# Fitting a nanobody to sigma 54 modulation factor

The target, sigma 54 modulation factor: MQIEITGNVEITEGMVSFISHKMSKLERLHPSANYARVSVKVENDHQEVMAFIFDTSGKEVIAKAKGSDAYEATDRMVDVAARQLAKCGGKKGKGKGKVKIDFGE

The starting nanobody: QVQLVESGGGLVQPGGSLRLSCAASGFTFSNYDMNWYRQVPGQGLEWVTSITTKGNTFYADSVKGRFTVSRDNPKSTVSLQMNSLKPEDTGVYYCMALDAINFEDYHWGQGTQVTVSS

Folding the sequences together gives this model.
């Protein structure tokens, strides 16, 4: 899986390694996940990590989680993404903040 | 007001080429990743390609080596060169602008039809 990471703070080499490792586990479970954008946002006492996962099977997943640091937030975000990808594998993809052509929702 | 307007679609024979363009206005273009999607009749929306704010490009396996995405930040445009077109490339092509940091901030175009048929 190809990954690009951005944020409102400097993305350290340690953060890149951790995020890449967690996303590689997700890719092993869902090998059609081709590309992911990951965003790290620091807010006062907590951090938010988002992923936009581009899937070659025509699914897309947006996952978001908060944590006391970027590592906790990433772990939680990957769990959200895994559940969303599992739903898409069994039925029509529906996720939080989903990107669909259905302009009503 | 944010606008994305796709153009360049049409009818082409298999093996032919088309160049799509997407003109953007109403937002800071250089802060957004630009994406191409397609909708095949009777199927869901399929990601095709992306070009990031840093100019890095990514492609779905089905289009690698045939499609090339590029962006022109001064002109606020993204382009998709489509070569060696196949009937399975037929669909409505949409550009999508995604804020490089806040992935809930995104915008869709209205689409342009590409038909590959003999």
């Amino acid at each position: 899986m190809q990954i690009e990471i951005t944020g409102n703070v400097e993305i350290t080499e340690g953060m890149v390694s951790f995020i890449s490792h967690k996303m590689s586990k997700l890719e092993r479970l869902h090998p059609s996940a081709n590309y992911a954008r990951v965003s790290v946002k620091v807010e006062n006492d907590h951090q938010e990590v988002m992923a936009f996962i581009f899937d070659t099977s025509g699914k897309e997943v947006i996952a978001k989680a908060k944590g006391s640091d970027a590592y906790e937030a990433t772990d939680r975000m990957v769990d959200v993404a895994a559940r969303q990808l599992a739903k898409c594998g069994g039925k029509k993809g529906k996720g939080k903040g989903k990107v669909k052509i259905d302009f009503g929702e | 007001q944010v606008q994305l307007v796709e153009s360049g679609g049409g009818l082409v024979q298999p093996g032919g080429s088309l160049r799509l363009s997407c003109a953007a206005s109403g937002f800071t273009f250089s802060n957004y990743d630009m994406n191409w999607y397609r909708q095949v009749p009777g199927q869901g929306l399929e990601w095709v390609t992306s070009i990031t704010t840093k100019g890095n490009t990514f492609y779905a396996d089905s289009v690698k080596g045939r499609f090339t995405v590029s962006r022109d930040n001064p002109k606020s445009t993204v382009s998709l060169q489509m070569n060696s077109l196949k009937p399975e490339d037929t669909g409505v092509y949409y550009c999508m602008a995604l804020d490089a940091i806040n992935f809930e901030d995104y915008h869709w175009g209205q689409g342009t039809q590409v038909t590959v048929s003999s």

The site lies mostly on the target's strands, where aromatic Tyr35, Phe52 and Phe54 join Met50 and the charged Glu4, Arg37, Lys41 and Lys64. The binder meets it with all three CDR loops and part of its framework. Numbering runs sequentially along each chain, without an antibody scheme.

Every structure and outcome here is a computational prediction about the interface, not a measurement. Each design edits the reference, the best binder so far, and its edits carry forward only if it takes over that role.

## 1. Position 98

The binder's Leu98, in CDR3, rests against target Phe52. What happens with valine in place of Leu98?

Predicted affinity falls sharply, and no reliable complex emerges. Valine is shorter and branches nearer the backbone, so it may not reach the ring.

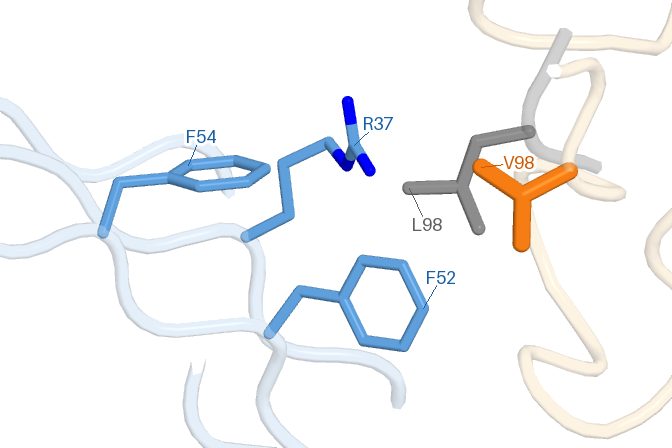
Valine (orange) in place of Leu98 (gray), with target Arg37, Phe52 and Phe54 (blue). Throughout, dashed lines are the polar contacts of just the one model drawn; the description keeps to bonds found in a majority of the models.

## 2. Positions 98 and 101

Further along CDR3, Ile101 touches target Lys41 and hydrogen-bonds through its backbone to Ser39. What about threonine in place of Ile101, with tryptophan in place of Leu98 over target Phe52?

The pair is expected to hurt badly, leaving the binder's placement uncertain. Tryptophan may be too bulky, or threonine may offer too little nonpolar surface.

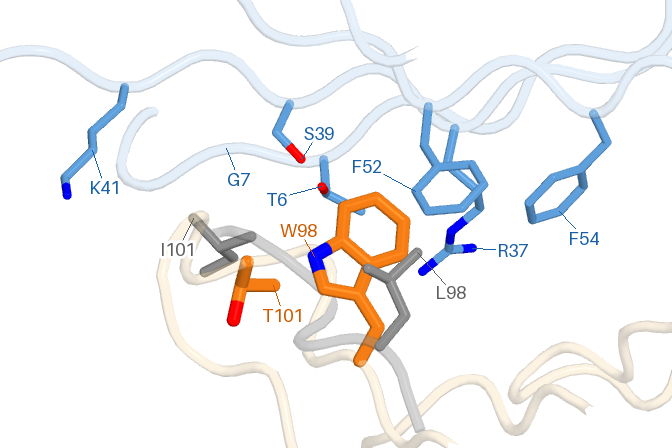
Tryptophan at 98 and threonine at 101, with target Ser39, Lys41 and Phe52.

## 3. Positions 58 and 102

Phe58 in CDR2 lies against target Gln2 and Tyr35, while Asn102 in CDR3 grazes target Met50. How does tryptophan in place of Phe58 fare alongside tyrosine in place of Asn102?

This design comes out far behind in the prediction, with no dependable pose. Either larger side chain could crowd the interface.

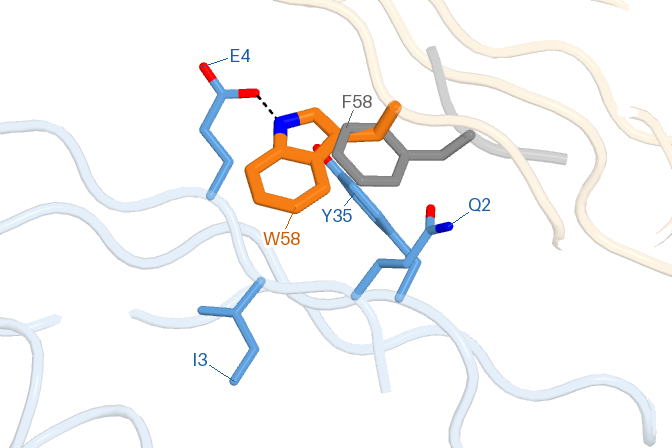
Tryptophan in place of Phe58, with target Gln2, Glu4 and Tyr35.

## 4. Positions 33 and 98

Asp33 in CDR1 forms a salt bridge with target Arg37. What follows from proline in place of Asp33, plus phenylalanine in place of Leu98 beside target Phe52?

The modelled interaction gets much weaker, and its geometry is unresolved. Proline cannot make the salt bridge, and phenylalanine may fit poorly where leucine sat.

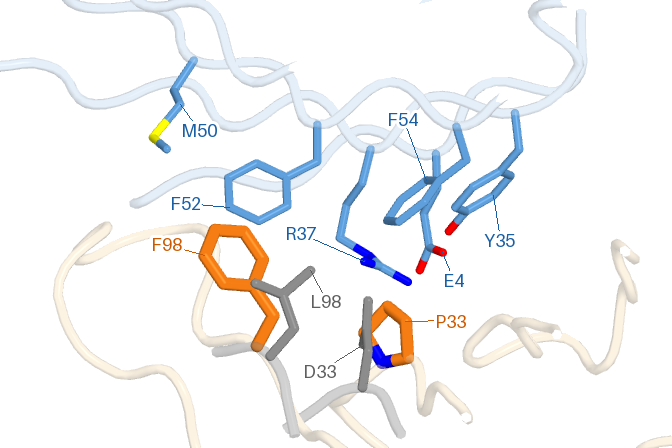
Proline at 33 and phenylalanine at 98, with target Tyr35, Arg37 and Phe52.

## 5. Positions 52 and 103

Thr52 in CDR2 touches target Glu4, and Phe103 in CDR3 covers target Arg37 to Ser39 and Met50 to Phe52. What do serine in place of Thr52 and tyrosine in place of Phe103 do?

This is expected to be a far weaker binder, with no trustworthy placement. Burying tyrosine's hydroxyl may be costly, though threonine's lost methyl could also matter.

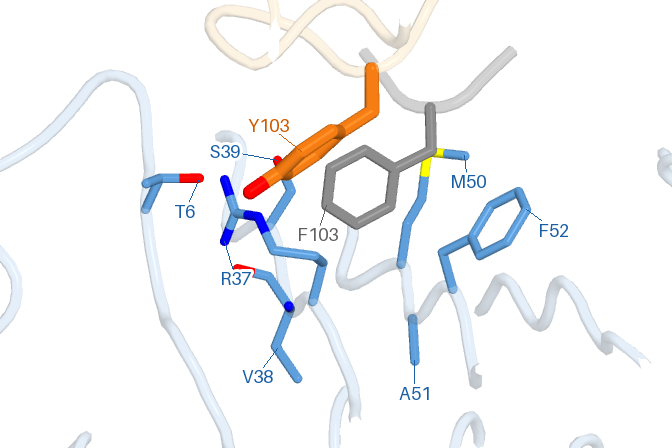
Tyrosine at 103, laid onto the earlier pose, with target Arg37, Met50 and Phe52.

## 6. Position 102

The binder's Asn102 only brushes target Met50. What is the effect of threonine in place of Asn102 alone?

Predicted affinity drops steeply, and the complex cannot be placed with confidence. The contacts do not explain this; perhaps asparagine supports the shape of CDR3.

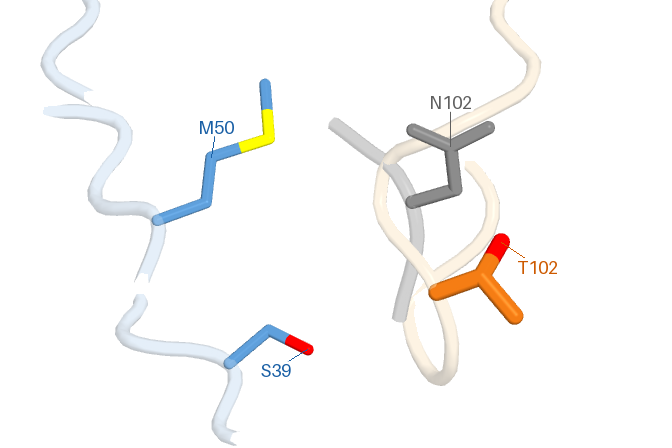
Threonine in place of Asn102, with target Ser39 and Met50.

## 7. Position 106

Tyr106, late in CDR3, skims target Gly97. How does asparagine in place of Tyr106 compare?

It is expected to help, and this design becomes the reference. Asn106 only grazes target Ile62 and Ile101. In the framework, Tyr37 now meets target Glu60 and Leu45 makes a backbone hydrogen bond with target Gly58, while Tyr94 leaves target Ile101. The gain may come from the binder settling differently.

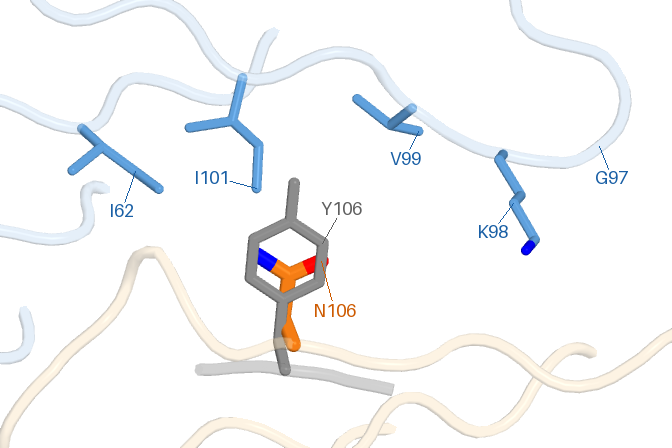
Asparagine in place of Tyr106, with target Ile62, Gly97 and Ile101.

## 8. Positions 58 and 96

The binder's Phe58 now touches target Gln2, Glu4 and Tyr35, and Met96 in CDR3 touches target Phe52. What about isoleucine in place of Phe58 and leucine in place of Met96?

The modelled interaction gets far weaker. Leu96 still reaches target Phe52, but Ile58 loses target Glu4, and the binder's Leu45 loses its backbone bond. A flat ring may suit position 58 better, though neither edit is isolated.

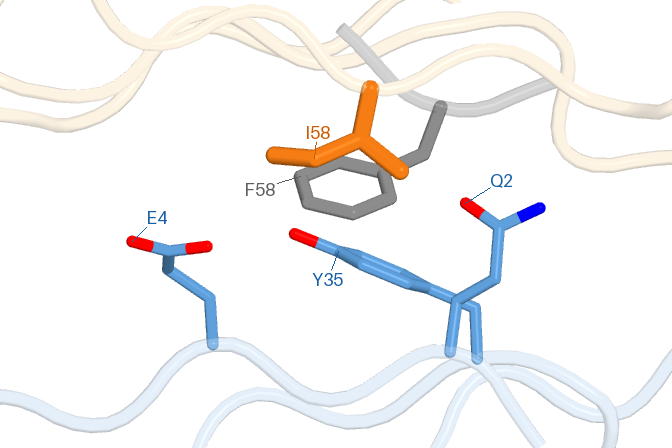
Isoleucine in place of Phe58, with target Gln2, Glu4 and Tyr35.

## 9. Position 54

Lys54 in CDR2 lightly touches target Glu4, Ile5 and Thr6. What does arginine in place of Lys54 bring?

Predicted affinity is essentially unchanged, so the reference stands. Arg54 forms a salt bridge with target Glu4, but the cost of shedding water may offset it.

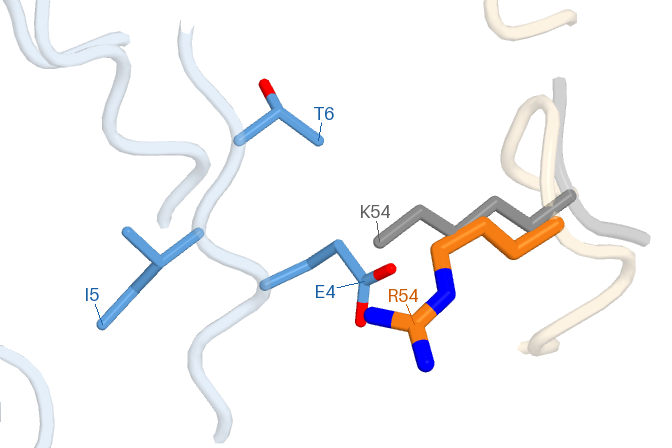
Arginine in place of Lys54, with target Glu4, Ile5 and Thr6.

## 10. Positions 100 and 106

In CDR3, Ala100 hardly reaches target Thr6, Arg37 and Ser39, and Asn106 brushes target Ile62 and Ile101. How do valine in place of Ala100 and arginine in place of Asn106 fare?

Predicted affinity rises, and both edits carry forward. Val100 presses against target Thr6 and Arg37, with a backbone hydrogen bond to Thr6, while Arg106 makes only light contacts. The binder's Asp33 and Trp47 gain hydrogen bonds, though some packing on target Phe54 goes. Valine plausibly fills spare room, but the credit cannot be divided.

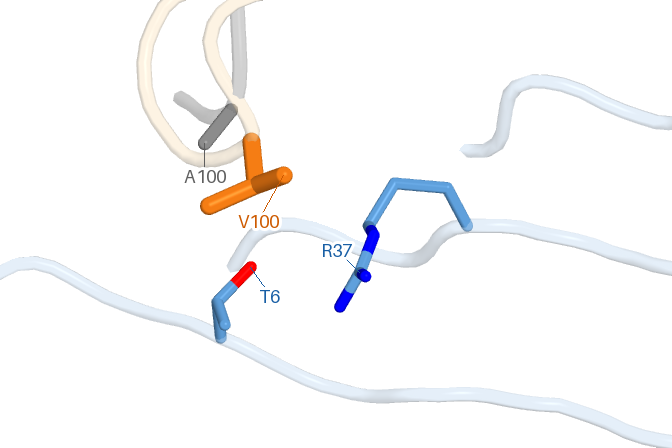
Valine in place of Ala100, with target Thr6 and Arg37.

## 11. Positions 52 and 103

The binder's Thr52 now hydrogen-bonds to target Glu4 and touches Tyr35, while its Phe103 still covers the patch around target Met50. What happens with histidine in place of Thr52 and serine in place of Phe103?

The prediction puts this design far behind, without a settled pose. Serine probably leaves the patch uncovered, and histidine may not fit threonine's space.

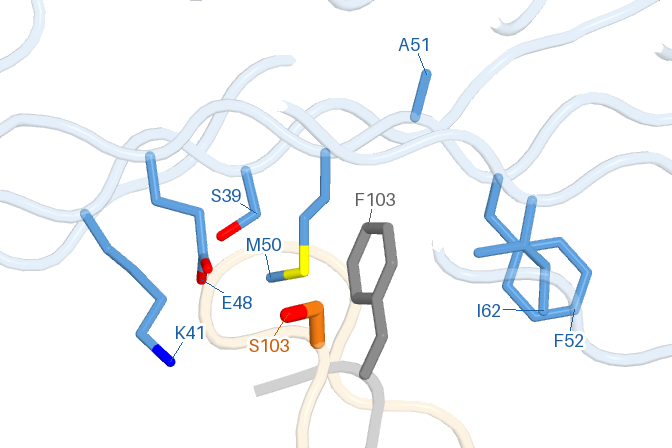
Serine at 103, laid onto the earlier pose, with target Ser39, Met50 and Phe52.

## 12. Positions 52 and 103

Starting from those same contacts, what about arginine in place of Thr52 and glycine in place of Phe103?

These edits are expected to hurt greatly, and no reliable arrangement appears. Arginine could in principle pair with target Glu4, but its bulk, or the missing side chain at 103, may outweigh that.

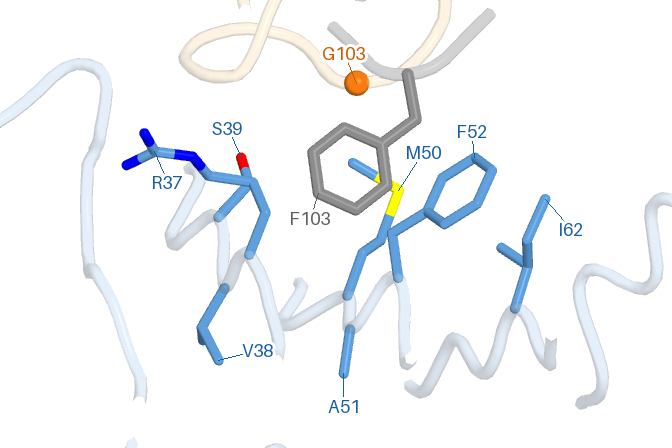
Glycine at 103, laid onto the earlier pose, with target Arg37, Met50 and Phe52.

## 13. Positions 104 and 106

Glu104 in CDR3 forms a salt bridge with target Lys64, close to the like-charged target Glu48. Arg106 skims target Phe52, Ile62 and Phe103. What follows from aspartate in place of Glu104 and tyrosine in place of Arg106?

The modelled interaction gets weaker. Asp104 pairs with target Lys41 instead, and Tyr106 lies against target Phe52. However, the binder's Thr52, Met96 and Ile101 each lose a contact, which may cost more than is gained.

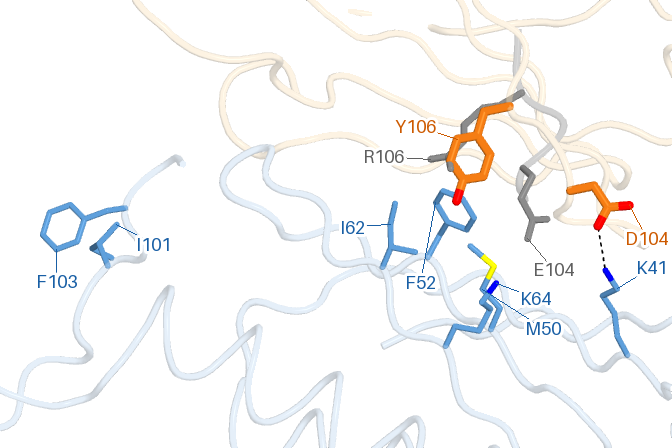
Aspartate at 104 and tyrosine at 106, with target Lys41, Phe52 and Lys64.

## 14. Positions 53 and 103

Thr53 in CDR2 grazes target Arg37, which the binder's Phe103 also touches. How do isoleucine in place of Thr53 and tyrosine in place of Phe103 compare?

Predicted affinity falls. Ile53 stays marginal, while Tyr103 lies against target Met50 and Lys64, leaving the rest of the old patch. Its hydroxyl may favor a more exposed position.

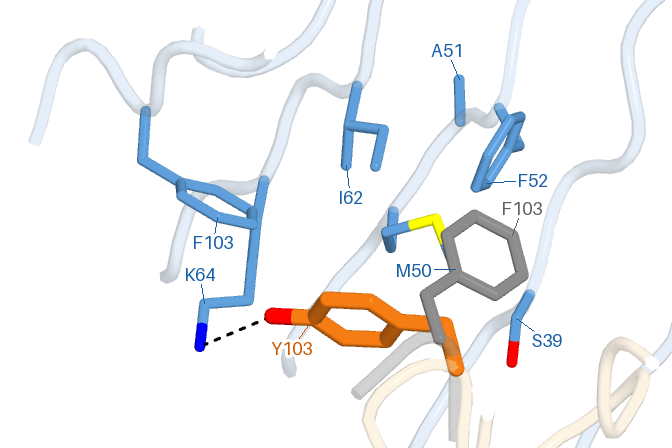
Tyrosine in place of Phe103, with target Met50, Phe52 and Lys64.

## 15. Positions 52 and 106

The binder's Thr52 bonds to target Glu4, and Arg106 brushes target Phe52. What do asparagine in place of Thr52 and tyrosine in place of Arg106 do?

The result is expected to be a weaker binder. Tyr106 settles on target Phe52, and the binder's Lys54 and Glu104 gain salt bridges. Yet neither Asn52 nor nearby Asn56 hydrogen-bonds to target Glu4, and the binder's Phe103 leaves target Phe52. Those losses may dominate.

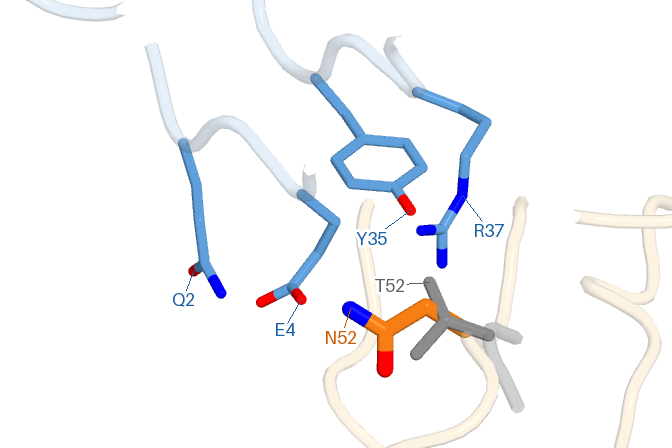
Asparagine in place of Thr52, with target Glu4, Tyr35 and Arg37.

## 16. Positions 103 and 105

The binder's Phe103 spans target Arg37, Ser39 and Met50 to Phe52, whereas Asp105 has no steady partner. What about leucine in place of Phe103 and asparagine in place of Asp105?

This design comes out ahead in the prediction and becomes the reference. Leu103 keeps the patch except for Phe52, while the binder's Leu98 gains target Arg37 and its Glu104 gains target Met50. Leucine may let its neighbors sit closer, though removing the charge at 105 could also contribute.

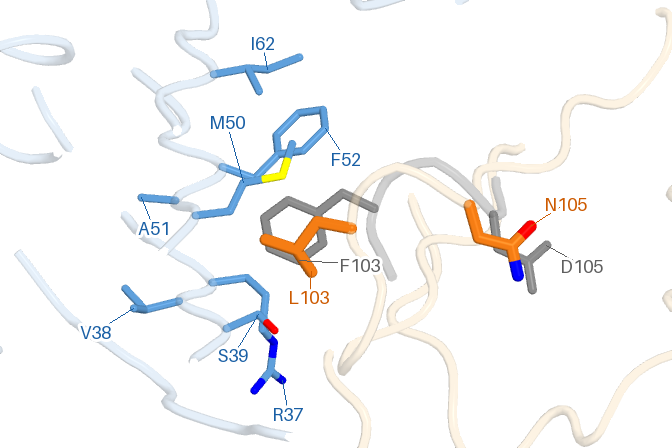
Leucine at 103 and asparagine at 105, with target Arg37, Ser39 and Met50.

## 17. Position 33

The binder's Asp33 pairs with target Arg37 and hydrogen-bonds to Tyr35, but also sits near the target's negative Glu4. What happens with arginine in place of Asp33?

Predicted affinity plunges, and the pose becomes uncertain. Losing the salt bridge and facing target Arg37 with a like charge probably outweighs any attraction to Glu4.

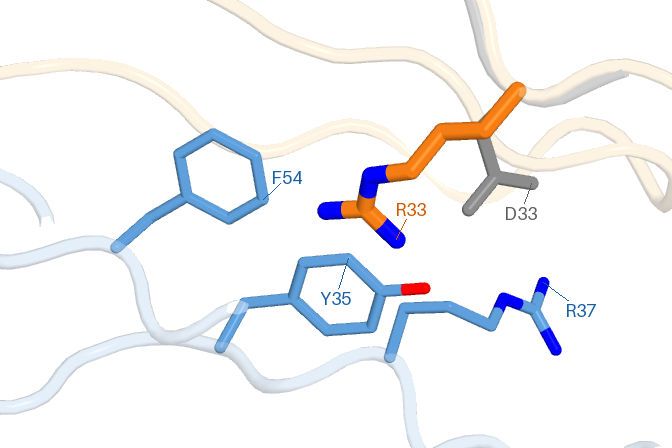
Arginine at 33, laid onto the earlier pose, with target Tyr35, Arg37 and Phe54.

## 18. Position 59

Tyr59 in CDR2 hydrogen-bonds through its backbone to target Asn34. How does serine in place of Tyr59 fare?

The modelled interaction holds about level, and the reference stays. Ser59 keeps the backbone bond, which suggests the ring contributes little.

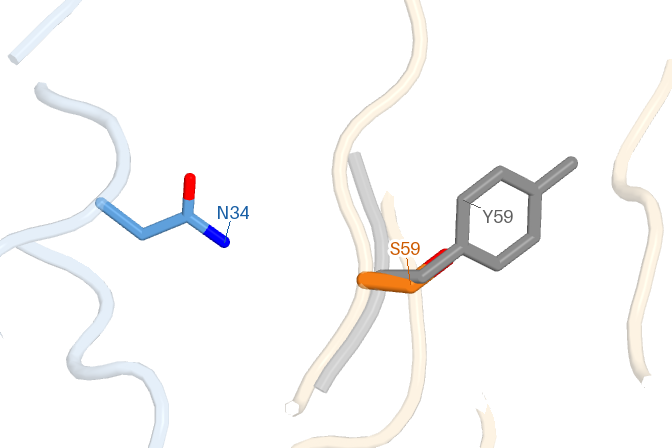
Serine in place of Tyr59, with target Asn34.

## What this target wants

The best overall is design 16, far ahead of the start in the prediction, carrying Val100, Leu103, Asn105 and Arg106.

Its sequence: QVQLVESGGGLVQPGGSLRLSCAASGFTFSNYDMNWYRQVPGQGLEWVTSITTKGNTFYADSVKGRFTVSRDNPKSTVSLQMNSLKPEDTGVYYCMALDVINLENRHWGQGTQVTVSS

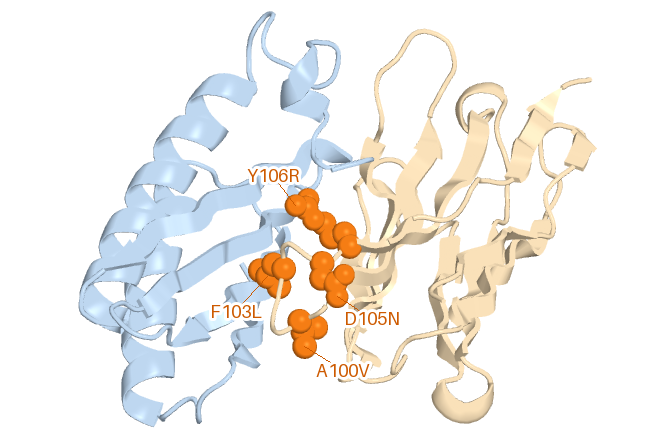
The final complex, target pale blue and binder pale orange, with side chains that differ from the start as orange spheres.

The predictions favor a CDR3 that lays fitted nonpolar side chains across the target's strands: Met96 and Leu98 on target Phe52, Val100 on target Thr6 and Arg37, and Leu103 between target Arg37 and Met50. They also favor keeping Asn102, which ends up hydrogen-bonded to target Lys41. Framework Tyr37 and Trp47 extend the interface, though neither is tested.

Around this core, the favored binder offers polar partners: Asp33 for target Arg37, Thr52 for target Glu4 and Glu104 for target Lys64, with Phe58's ring against target Tyr35.

Single edits argue against valine at 98, threonine at 102, arginine at 33 and tyrosine at 106. Paired edits suggest, less firmly, avoiding aromatics at 98, tiny or hydroxyl-bearing residues at 103, and replacements for Thr52 or Phe58. An added salt bridge is not by itself enough to raise predicted affinity.